The target was the chromosomal replication initiator protein DnaA, possibly a single domain of it.

Target sequence: MKSINKNQTFENFSVNDGNAWALTALKTVIKDKNYYNPVYIYGEEGVGKSHLLNATNNALLSEQNQVILLSAENLTNHLVENLTYSEFDYILIDDLNLMPKDIILEEQLAMLIEKNKKQLIISSTVTPKDLEVSSKLQERLQWGLTTSMTP

Starting nanobody, numbered sequentially along the chain rather than by an antibody scheme: EVQLVESGGGLVQAGDSLRLSCTASGRILRYYTLAWFRQAPGKEREFVSVINTFFRTTDYADSVRGRFSISADSAKNTVYLQMNSLKPEDTAVYYCAVSDIVSDELDPEEDFFDHWGQGTQVTVSS

Folding the sequences together gives this model.
């Protein structure tokens, strides 16, 4: 699965009533890091979540930020630990619903959120409450802004 | 602006080895995705190898797999290409490239890379 697309920008994103809040939230945390942390956007496949993550990545790079874009299916506990101590200020995670089932990984991600030193921007097909993860991680994912995207 | 400087090219015989290096400068941010491409006379520029130093992953074009080895020192924004068992068909100008994007995917396409060096000539005689 290829999530990176340098051609997906905010300028070419089709804004509608179903995605305007997600767009606003992302633009907010680009200008004001940690205003909402995490920003969790959810919706069915095809509603524009990956486009918005790529647009955010491209905008952050243009402003000289240290950003990393990851597919949740490739997360490991070691990777999340490395991210905690890395130079990245923004961590974008696509499709958290595909995260491996791993209690240690879930705890590491919860701790990354708890430290609140890095801006997390997360996409998913389901709400945090509907993820098959620990109740602790579900709660931490809701500490910032959770918003839906619809067609 | 980011500036890339390649070195280590030259004229060698088939079977010889060469080591290329390339350093990116002019930006205070660390690059994690670094690559080598090459262009033979009259041909399009082609992918040779890529490394992601955060994930410690690499990929190679089939034509060089097993003979070439990419490595990097991400703290110095420097990438290396060890070229062993060189063949006349490896004759090309070799370019280093870096991407501003950091991701868990390795992308061998030219348009993924944002900054390019001017190239160093490698010539392998029969």
């Amino acid at each position: 699965m290829k999530s990176i697309n340098k051609n997906q920008t905010f300028e070419n994103f089709s804004v509608n009533d179903g995605n305007a809040w997600a767009l606003t939230a992302l633009k907010t945390v680009i200008k004001d890091k940690n205003y909402y942390n995490p920003v969790y956007i959810y919706g069915e496949e095809g509603v524009g979540k990956s486009h918005l993550l790529n647009a955010t990545n491209n905008a952050l790079l243009s402003e000289q930020n240290q950003v990393i874009l990851l597919s949740a299916e490739n997360l490991t506990n070691h990777l999340v630990e490395n991210l905690t101590y890395s130079e990245f200020d923004y961590i974008l995670i696509d499709d958290l619903n595909l995260m491996p089932k791993d209690i240690i990984l879930e705890e590491q991600l919860a701790m990354l959120i708890e430290k609140n030193k890095k801006q997390l921007i997360i996409s998913s097909t389901v709400t945090p409450k509907d993820l098959e993860v620990s109740s602790k991680l579900q709660e931490r994912l809701q500490w910032g802004l959770t918003t839906s995207m619809t067609p | 602006e980011v500036q890339l400087v390649e070195s280590g090219g030259g004229l060698v015989q088939a079977g010889d080895s060469l080591r290329l290096s390339c350093t990116a400068s002019g930006r205070i941010l660390r690059y994690y995705t670094l690559a080598w491409f090459r262009q033979a006379p009259g041909k399009e520029r082609e992918f040779v190898s890529v490394i992601n130093t955060f994930f410690r992953t690499t990929d190679y074009a089939d034509s060089v797999r097993g003979r070439f080895s990419i490595s990097a020192d991400s703290a110095k924004n420097t990438v290396y290409l060890q070229m062993n068992s060189l063949k006349p068909e490896d004759t090309a100008v070799y370019y280093c490239a870096v991407s501003d994007i950091v991701s868990d995917e390795l992308d061998p396409e030219e348009d993924f890379f944002d900054h390019w060096g001017q190239g160093t000539q490698v010539t392998v005689s029969s």

The structures and binding effects described here are plausible, but they were computed and not measured.

In the first round, the binder's CDR3 mutation Phe112Leu was predicted to help binding. Phe112 had packed on the target's Ile4 and made a backbone hydrogen bond to Lys6, whereas leucine packed on Lys6. Elsewhere, binder residues Phe54, Ser103 and Glu105 gained packing, while Asp107 lost its salt bridge to the target's Lys2. The smaller side chain may have let CDR3 settle better. This variant became the reference, the best design so far and the base for further mutations.

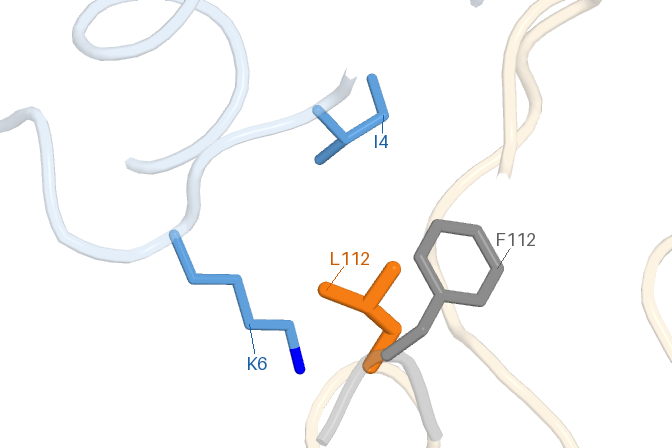
Phe112Leu beside the target's Ile4 and Lys6, with the old side chain in gray, the new one in orange and target residues in blue. Each close-up shows one of several predicted models, with close polar atoms joined by dashes; the text follows the consensus of the predictions, so the two can differ.

The variant combining Leu29Pro in CDR1 with Asp107Ser in CDR3 was expected to bind more weakly than the reference. Leu29 had only grazed the target's Gln66 and Glu87, and proline made no lasting contact, nor did either residue at 107. The binder's Arg30 and Tyr31 reached Glu87, but its Tyr32 came off the target's Phe88, and Phe54 and Ser103 lost some packing. Proline may have reshaped CDR1, though the mutations were not separated. Neither was kept.

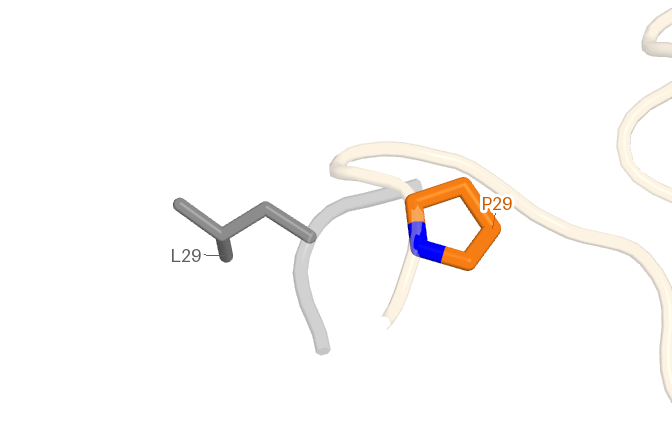
Leu29Pro, with the old binder laid onto the new pose and no target residue near enough to draw.

When Phe54Ile was applied to CDR2, predicted binding went down. The phenylalanine had spanned a largely hydrophobic target patch made of Ile68, Leu79, Asn82, Leu83, Ser86 and Phe88. Isoleucine reached only Ile68 and Phe88, which suggested that covering the helix from Leu79 to Leu83 took a broad side chain. Phe54 stayed.

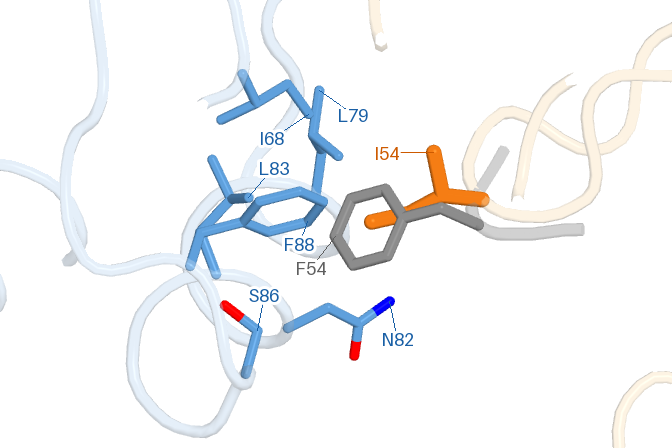
Phe54Ile with the target's Ile68, Leu79, Asn82, Leu83, Ser86 and Phe88.

For this binder, Leu29Arg was computed to be binding-neutral. Arginine replaced leucine's glancing contacts with a hydrogen bond to the target's Gln66. A bond to such a loop residue probably gained little over bonding to water, and the reference was unchanged.

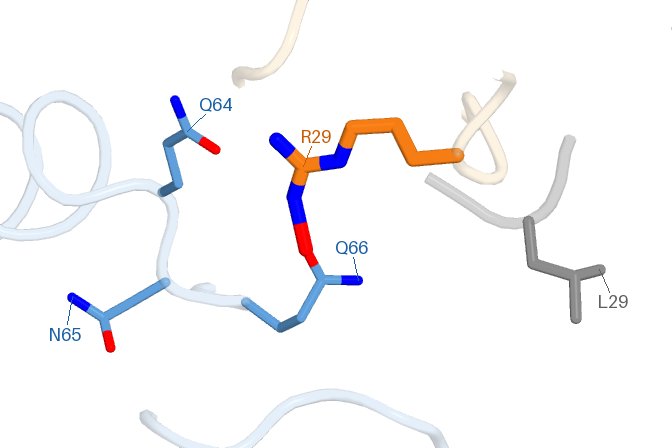
Leu29Arg near the target's Gln64, Asn65 and Gln66, with the old binder laid onto the new pose.

The CDR3 variant Asp104Ser was predicted to bind far more weakly than the reference. Aspartate had packed on the target's Leu70 and hydrogen-bonded to the Ser71 backbone and to Asn74. Serine kept the Leu70 and Ser71 contacts and added a backbone bond with Leu69, but lost Asn74, while the binder's Phe54 and Leu106 lost some packing. The longer carboxylate side chain seemed necessary to link the target's strand to the following helix, and it was retained.

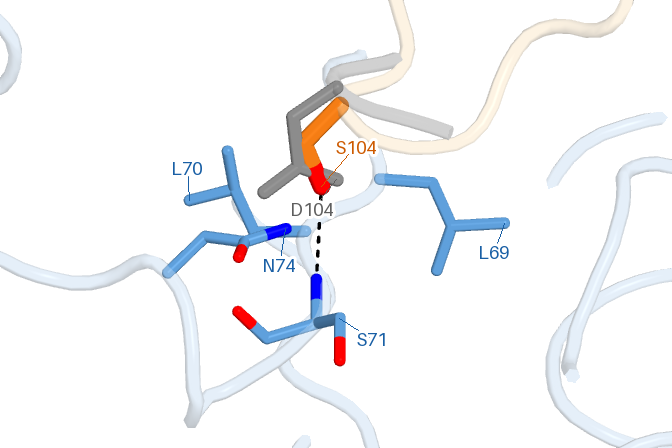
Asp104Ser with the target's Leu69, Leu70, Ser71 and Asn74.

With Leu112Ile, modelled binding stayed flat. Both isomers packed on the target's Lys6, so this spot appeared indifferent to where the side chain branched. Nearby, the binder's Ile101 and Glu105 gained contacts, while Ser103 slipped off the target's Ile4. Leucine remained in the reference.

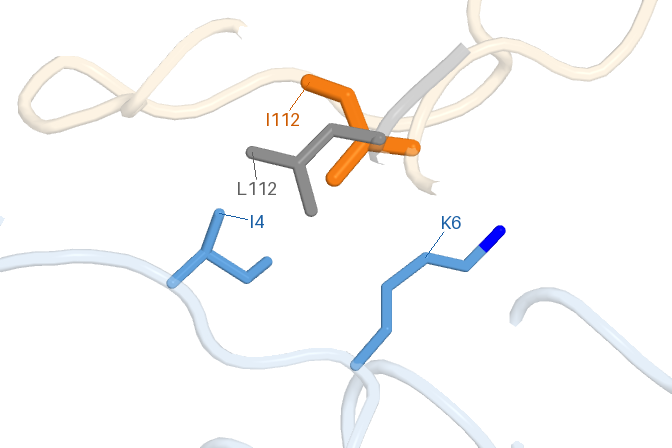
Leu112Ile beside the target's Ile4 and Lys6.

Ser103Glu, in CDR3, was predicted to hinder binding severely. Serine had sat against the target's Ile4 and Leu69 and hydrogen-bonded to the Leu69 backbone. With glutamate, the binder could not be placed with confidence, so its contacts were unknown. A longer, charged side chain plausibly did not fit this close, partly hydrophobic site, and the mutation was dropped.

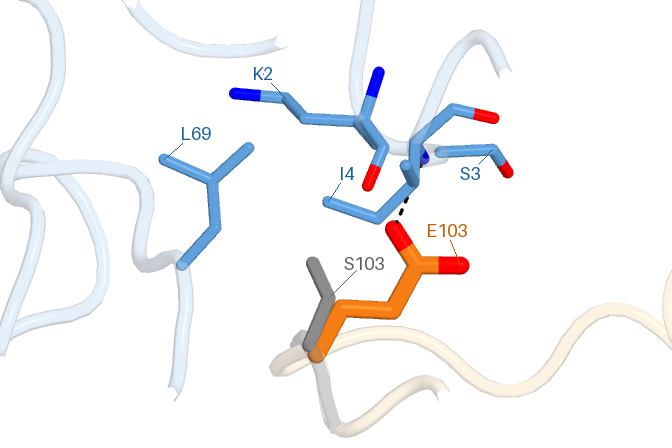
Ser103Glu with the target's Lys2, Ser3, Ile4 and Leu69.

The CDR3 variant Ile101Tyr was expected to bind more strongly than the reference. Isoleucine had packed on Ile4 and Lys6 in the target's N-terminal loop. Tyrosine kept Ile4 and extended to a target helix, packing on Leu61 and hydrogen-bonding to Asn58. A large ring with a polar tip seemed well suited to this mixed surface, and the variant became the reference.

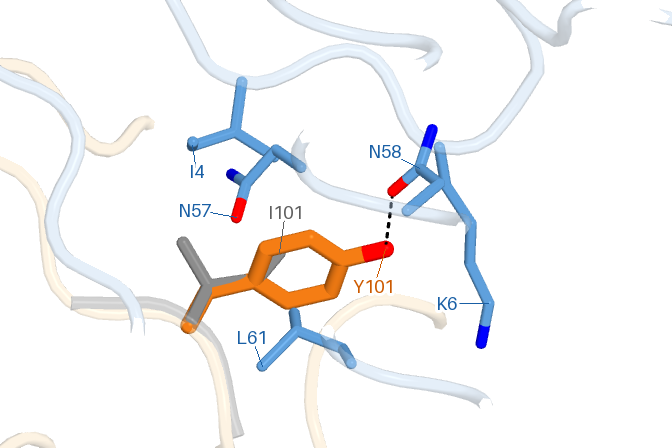
Ile101Tyr with the target's Ile4, Lys6, Asn57, Asn58 and Leu61.

When Leu29Arg was applied to this new reference, predicted binding held level. Leucine had no persistent target contact here, while arginine both packed on and hydrogen-bonded to the target's Gln66. Added contact with this loop again appeared to be worth little, and the mutation was not adopted.

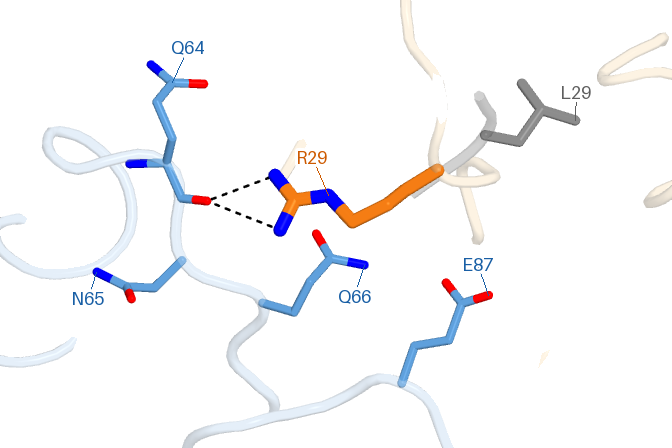
Leu29Arg near the target's Gln64, Asn65, Gln66 and Glu87, with the old binder laid onto the new pose.

Together, Tyr31Ile in CDR1 and Asp111Glu in CDR3 were computed to help binding. Neither residue at 31 held a target contact, and glutamate at 111 kept aspartate's backbone hydrogen bond to the target's Lys6. The gains lay elsewhere in CDR1, where Leu29 packed on the target's Gln64, and Arg30 formed a backbone bond to Gln66 and a salt bridge with Glu87. The effect was presumably indirect and could not be assigned to either mutation. Both entered the reference.

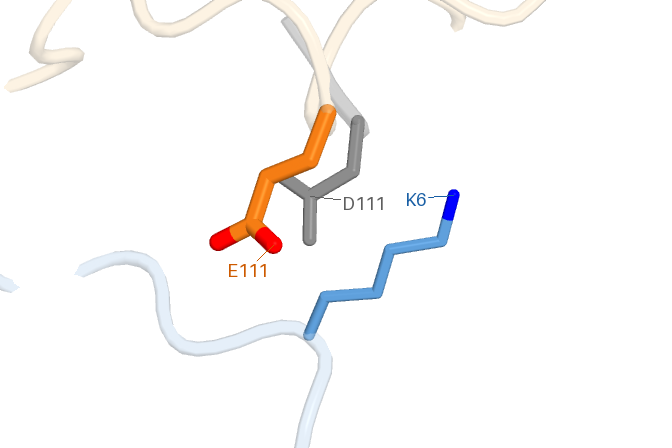
Asp111Glu beside the target's Lys6.

The variant carrying Arg30Tyr and Tyr101His was predicted to bind less well than the reference. Tyr30 kept the backbone bond to the target's Gln66 but merely packed on Glu87, with no salt bridge. His101 still lay against the target's Ile4, Lys6 and Leu61 but no longer reached Asn58, and the binder's Ser103 lost packing on Leu69. Either lost polar interaction could have been responsible, and both mutations were discarded.

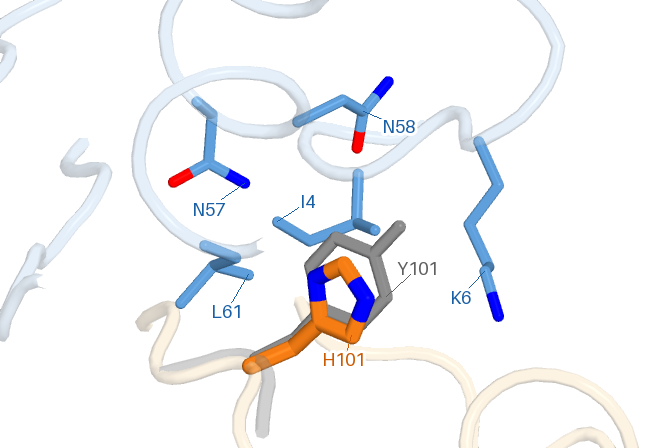
Tyr101His with the target's Ile4, Lys6, Asn57, Asn58 and Leu61.

With Asp100Phe in CDR3, computed binding stayed about the same. Aspartate had packed on the target's Leu61, which phenylalanine only brushed. Although a hydrophobic ring might suit a leucine neighbor, it apparently could not lie against it from this position. Asp100 was kept.

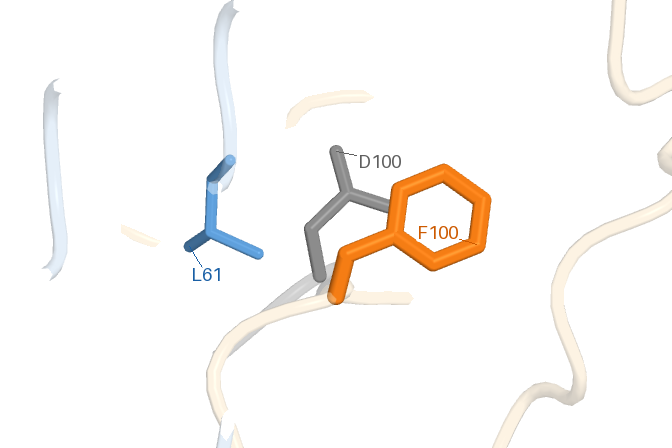
Asp100Phe beside the target's Leu61.

Asp107Phe was predicted to be binding-neutral. In the current reference, Asp107 again formed a salt bridge with the target's Lys2 and packed on it, whereas phenylalanine packed on Ile4. The binder's Ser103 lost packing on Leu69, and its Glu105 lost a hydrogen bond to Asn74 but escaped the like charge of the target's Glu73. These changes may have cancelled out, and the reference stood.

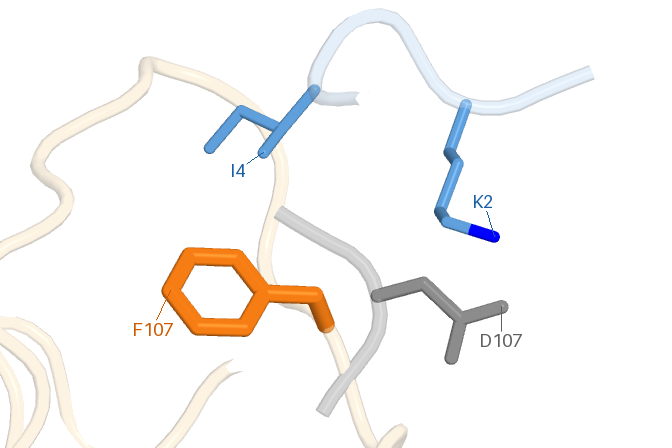
Asp107Phe with the target's Lys2 and Ile4.

The Asp104Tyr variant was expected to bind much more weakly than the reference. Tyrosine only packed on the target's Asn74, giving up the hydrogen bonds to Asn74 and Ser71 and the packing on Leu70. The neighboring Ser103 also lost its hold on the target's Leu69. The ring probably pushed CDR3 off the strand and, like serine, could not replace the bond to Asn74. It was rejected.

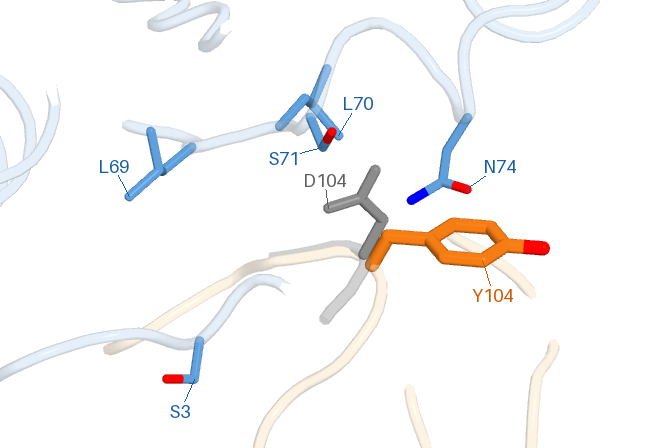
Asp104Tyr with the target's Ser3, Leu69, Leu70, Ser71 and Asn74.

When Phe55Met was applied to CDR2, predicted binding barely moved. Methionine kept the packing on the target's Leu70 and Leu79 but not on Ile68. Elsewhere in the binder, Leu106 gained packing, Ser103 lost some, and Arg30 lost its salt bridge. A flexible hydrophobic side chain seemed adequate here, but Phe55 stayed.

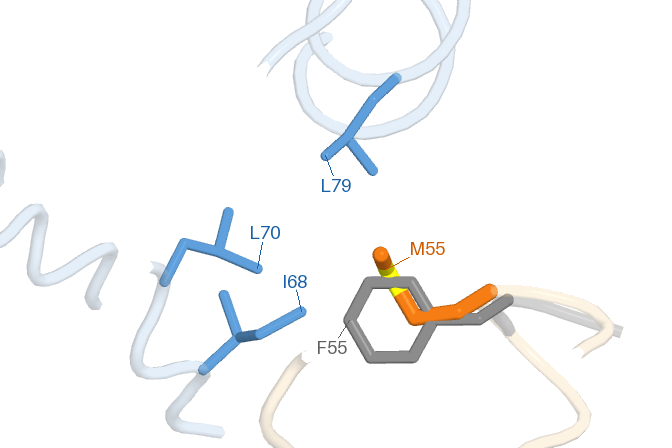
Phe55Met with the target's Ile68, Leu70 and Leu79.

Ile28Glu, in CDR1, was modelled as neutral for binding. Isoleucine had just skimmed the target's Gln64, and glutamate made no stable contact, as suited a position at the edge of the interface. The binder's Arg30 again lost its salt bridge to Glu87 at no clear cost, suggesting that the bridge was dispensable. The mutation was not carried forward.

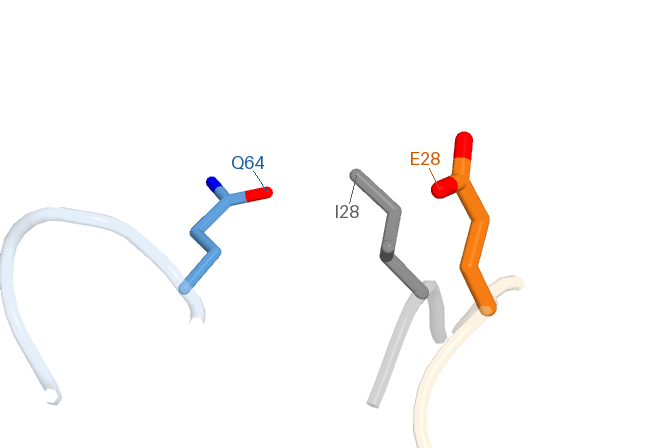
Ile28Glu near the target's Gln64.

The CDR3 variant Val102Leu was predicted to bind far more weakly than the reference. Like valine, leucine packed on the target's Ile68 and Phe88 and paired with the Leu69 backbone. The binder's Phe54 and Ser103 lost some packing, and Leu106 gained some. These shifts did not explain so large a drop, though valine's compact shape and preference for strand geometry may have mattered. Val102 was retained.

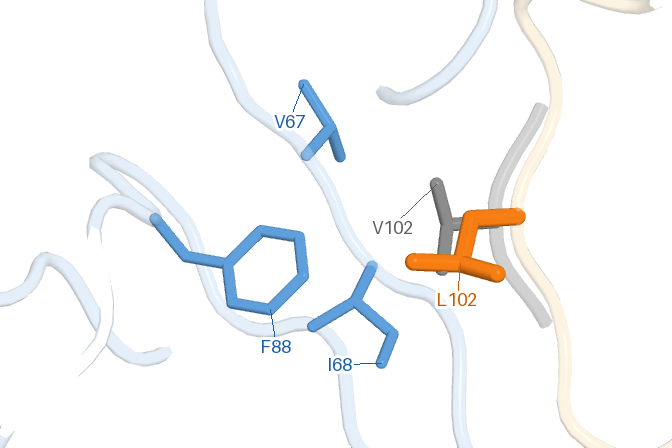
Val102Leu with the target's Val67, Ile68 and Phe88.

The best design overall carried Tyr31Ile, Ile101Tyr, Asp111Glu and Phe112Leu. It had a confidently modelled interface and was predicted to bind far better than the starting nanobody.

Final sequence: EVQLVESGGGLVQAGDSLRLSCTASGRILRIYTLAWFRQAPGKEREFVSVINTFFRTTDYADSVRGRFSISADSAKNTVYLQMNSLKPEDTAVYYCAVSDYVSDELDPEEELFDHWGQGTQVTVSS

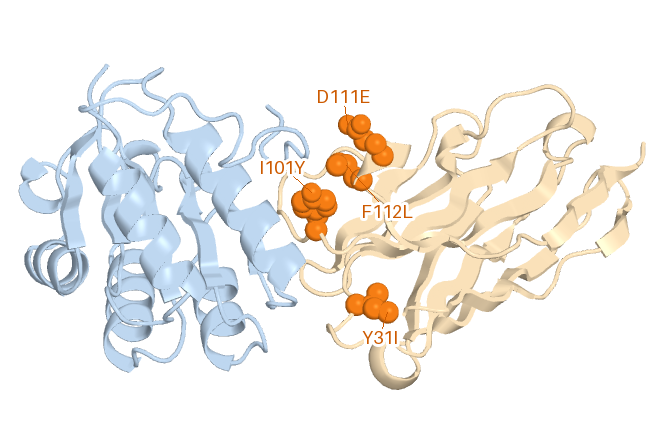
The final complex, with the target in pale blue, the binder in pale orange and the side chains that differ from the start as orange spheres.

The predictions favored a binder whose CDR3 lay closely along the target's strand from Ile68 to Ser71. This called for a compact valine at binder position 102, a small serine at 103 bonding to the Leu69 backbone, and an aspartate at 104 linking Ser71 and Asn74. Every substitution tried in this stretch carried a large predicted cost, so added bulk there and shortening of Asp104 were the main things to avoid.

On either side, the models preferred a broad aromatic at binder position 54, covering the target's Ile68, Leu79, Leu83 and Phe88, and a tyrosine at 101, reaching from Ile4 to Asn58 and Leu61. Position 55 accepted phenylalanine or methionine, and 112 did best with leucine or isoleucine. Binder positions 28, 29, 100 and 107 tolerated the single mutations tried but gained nothing from them, while proline at 29 remained suspect. The pair Ile31 and Glu111 was favored as a unit, apparently by drawing CDR1 closer to the target's loops.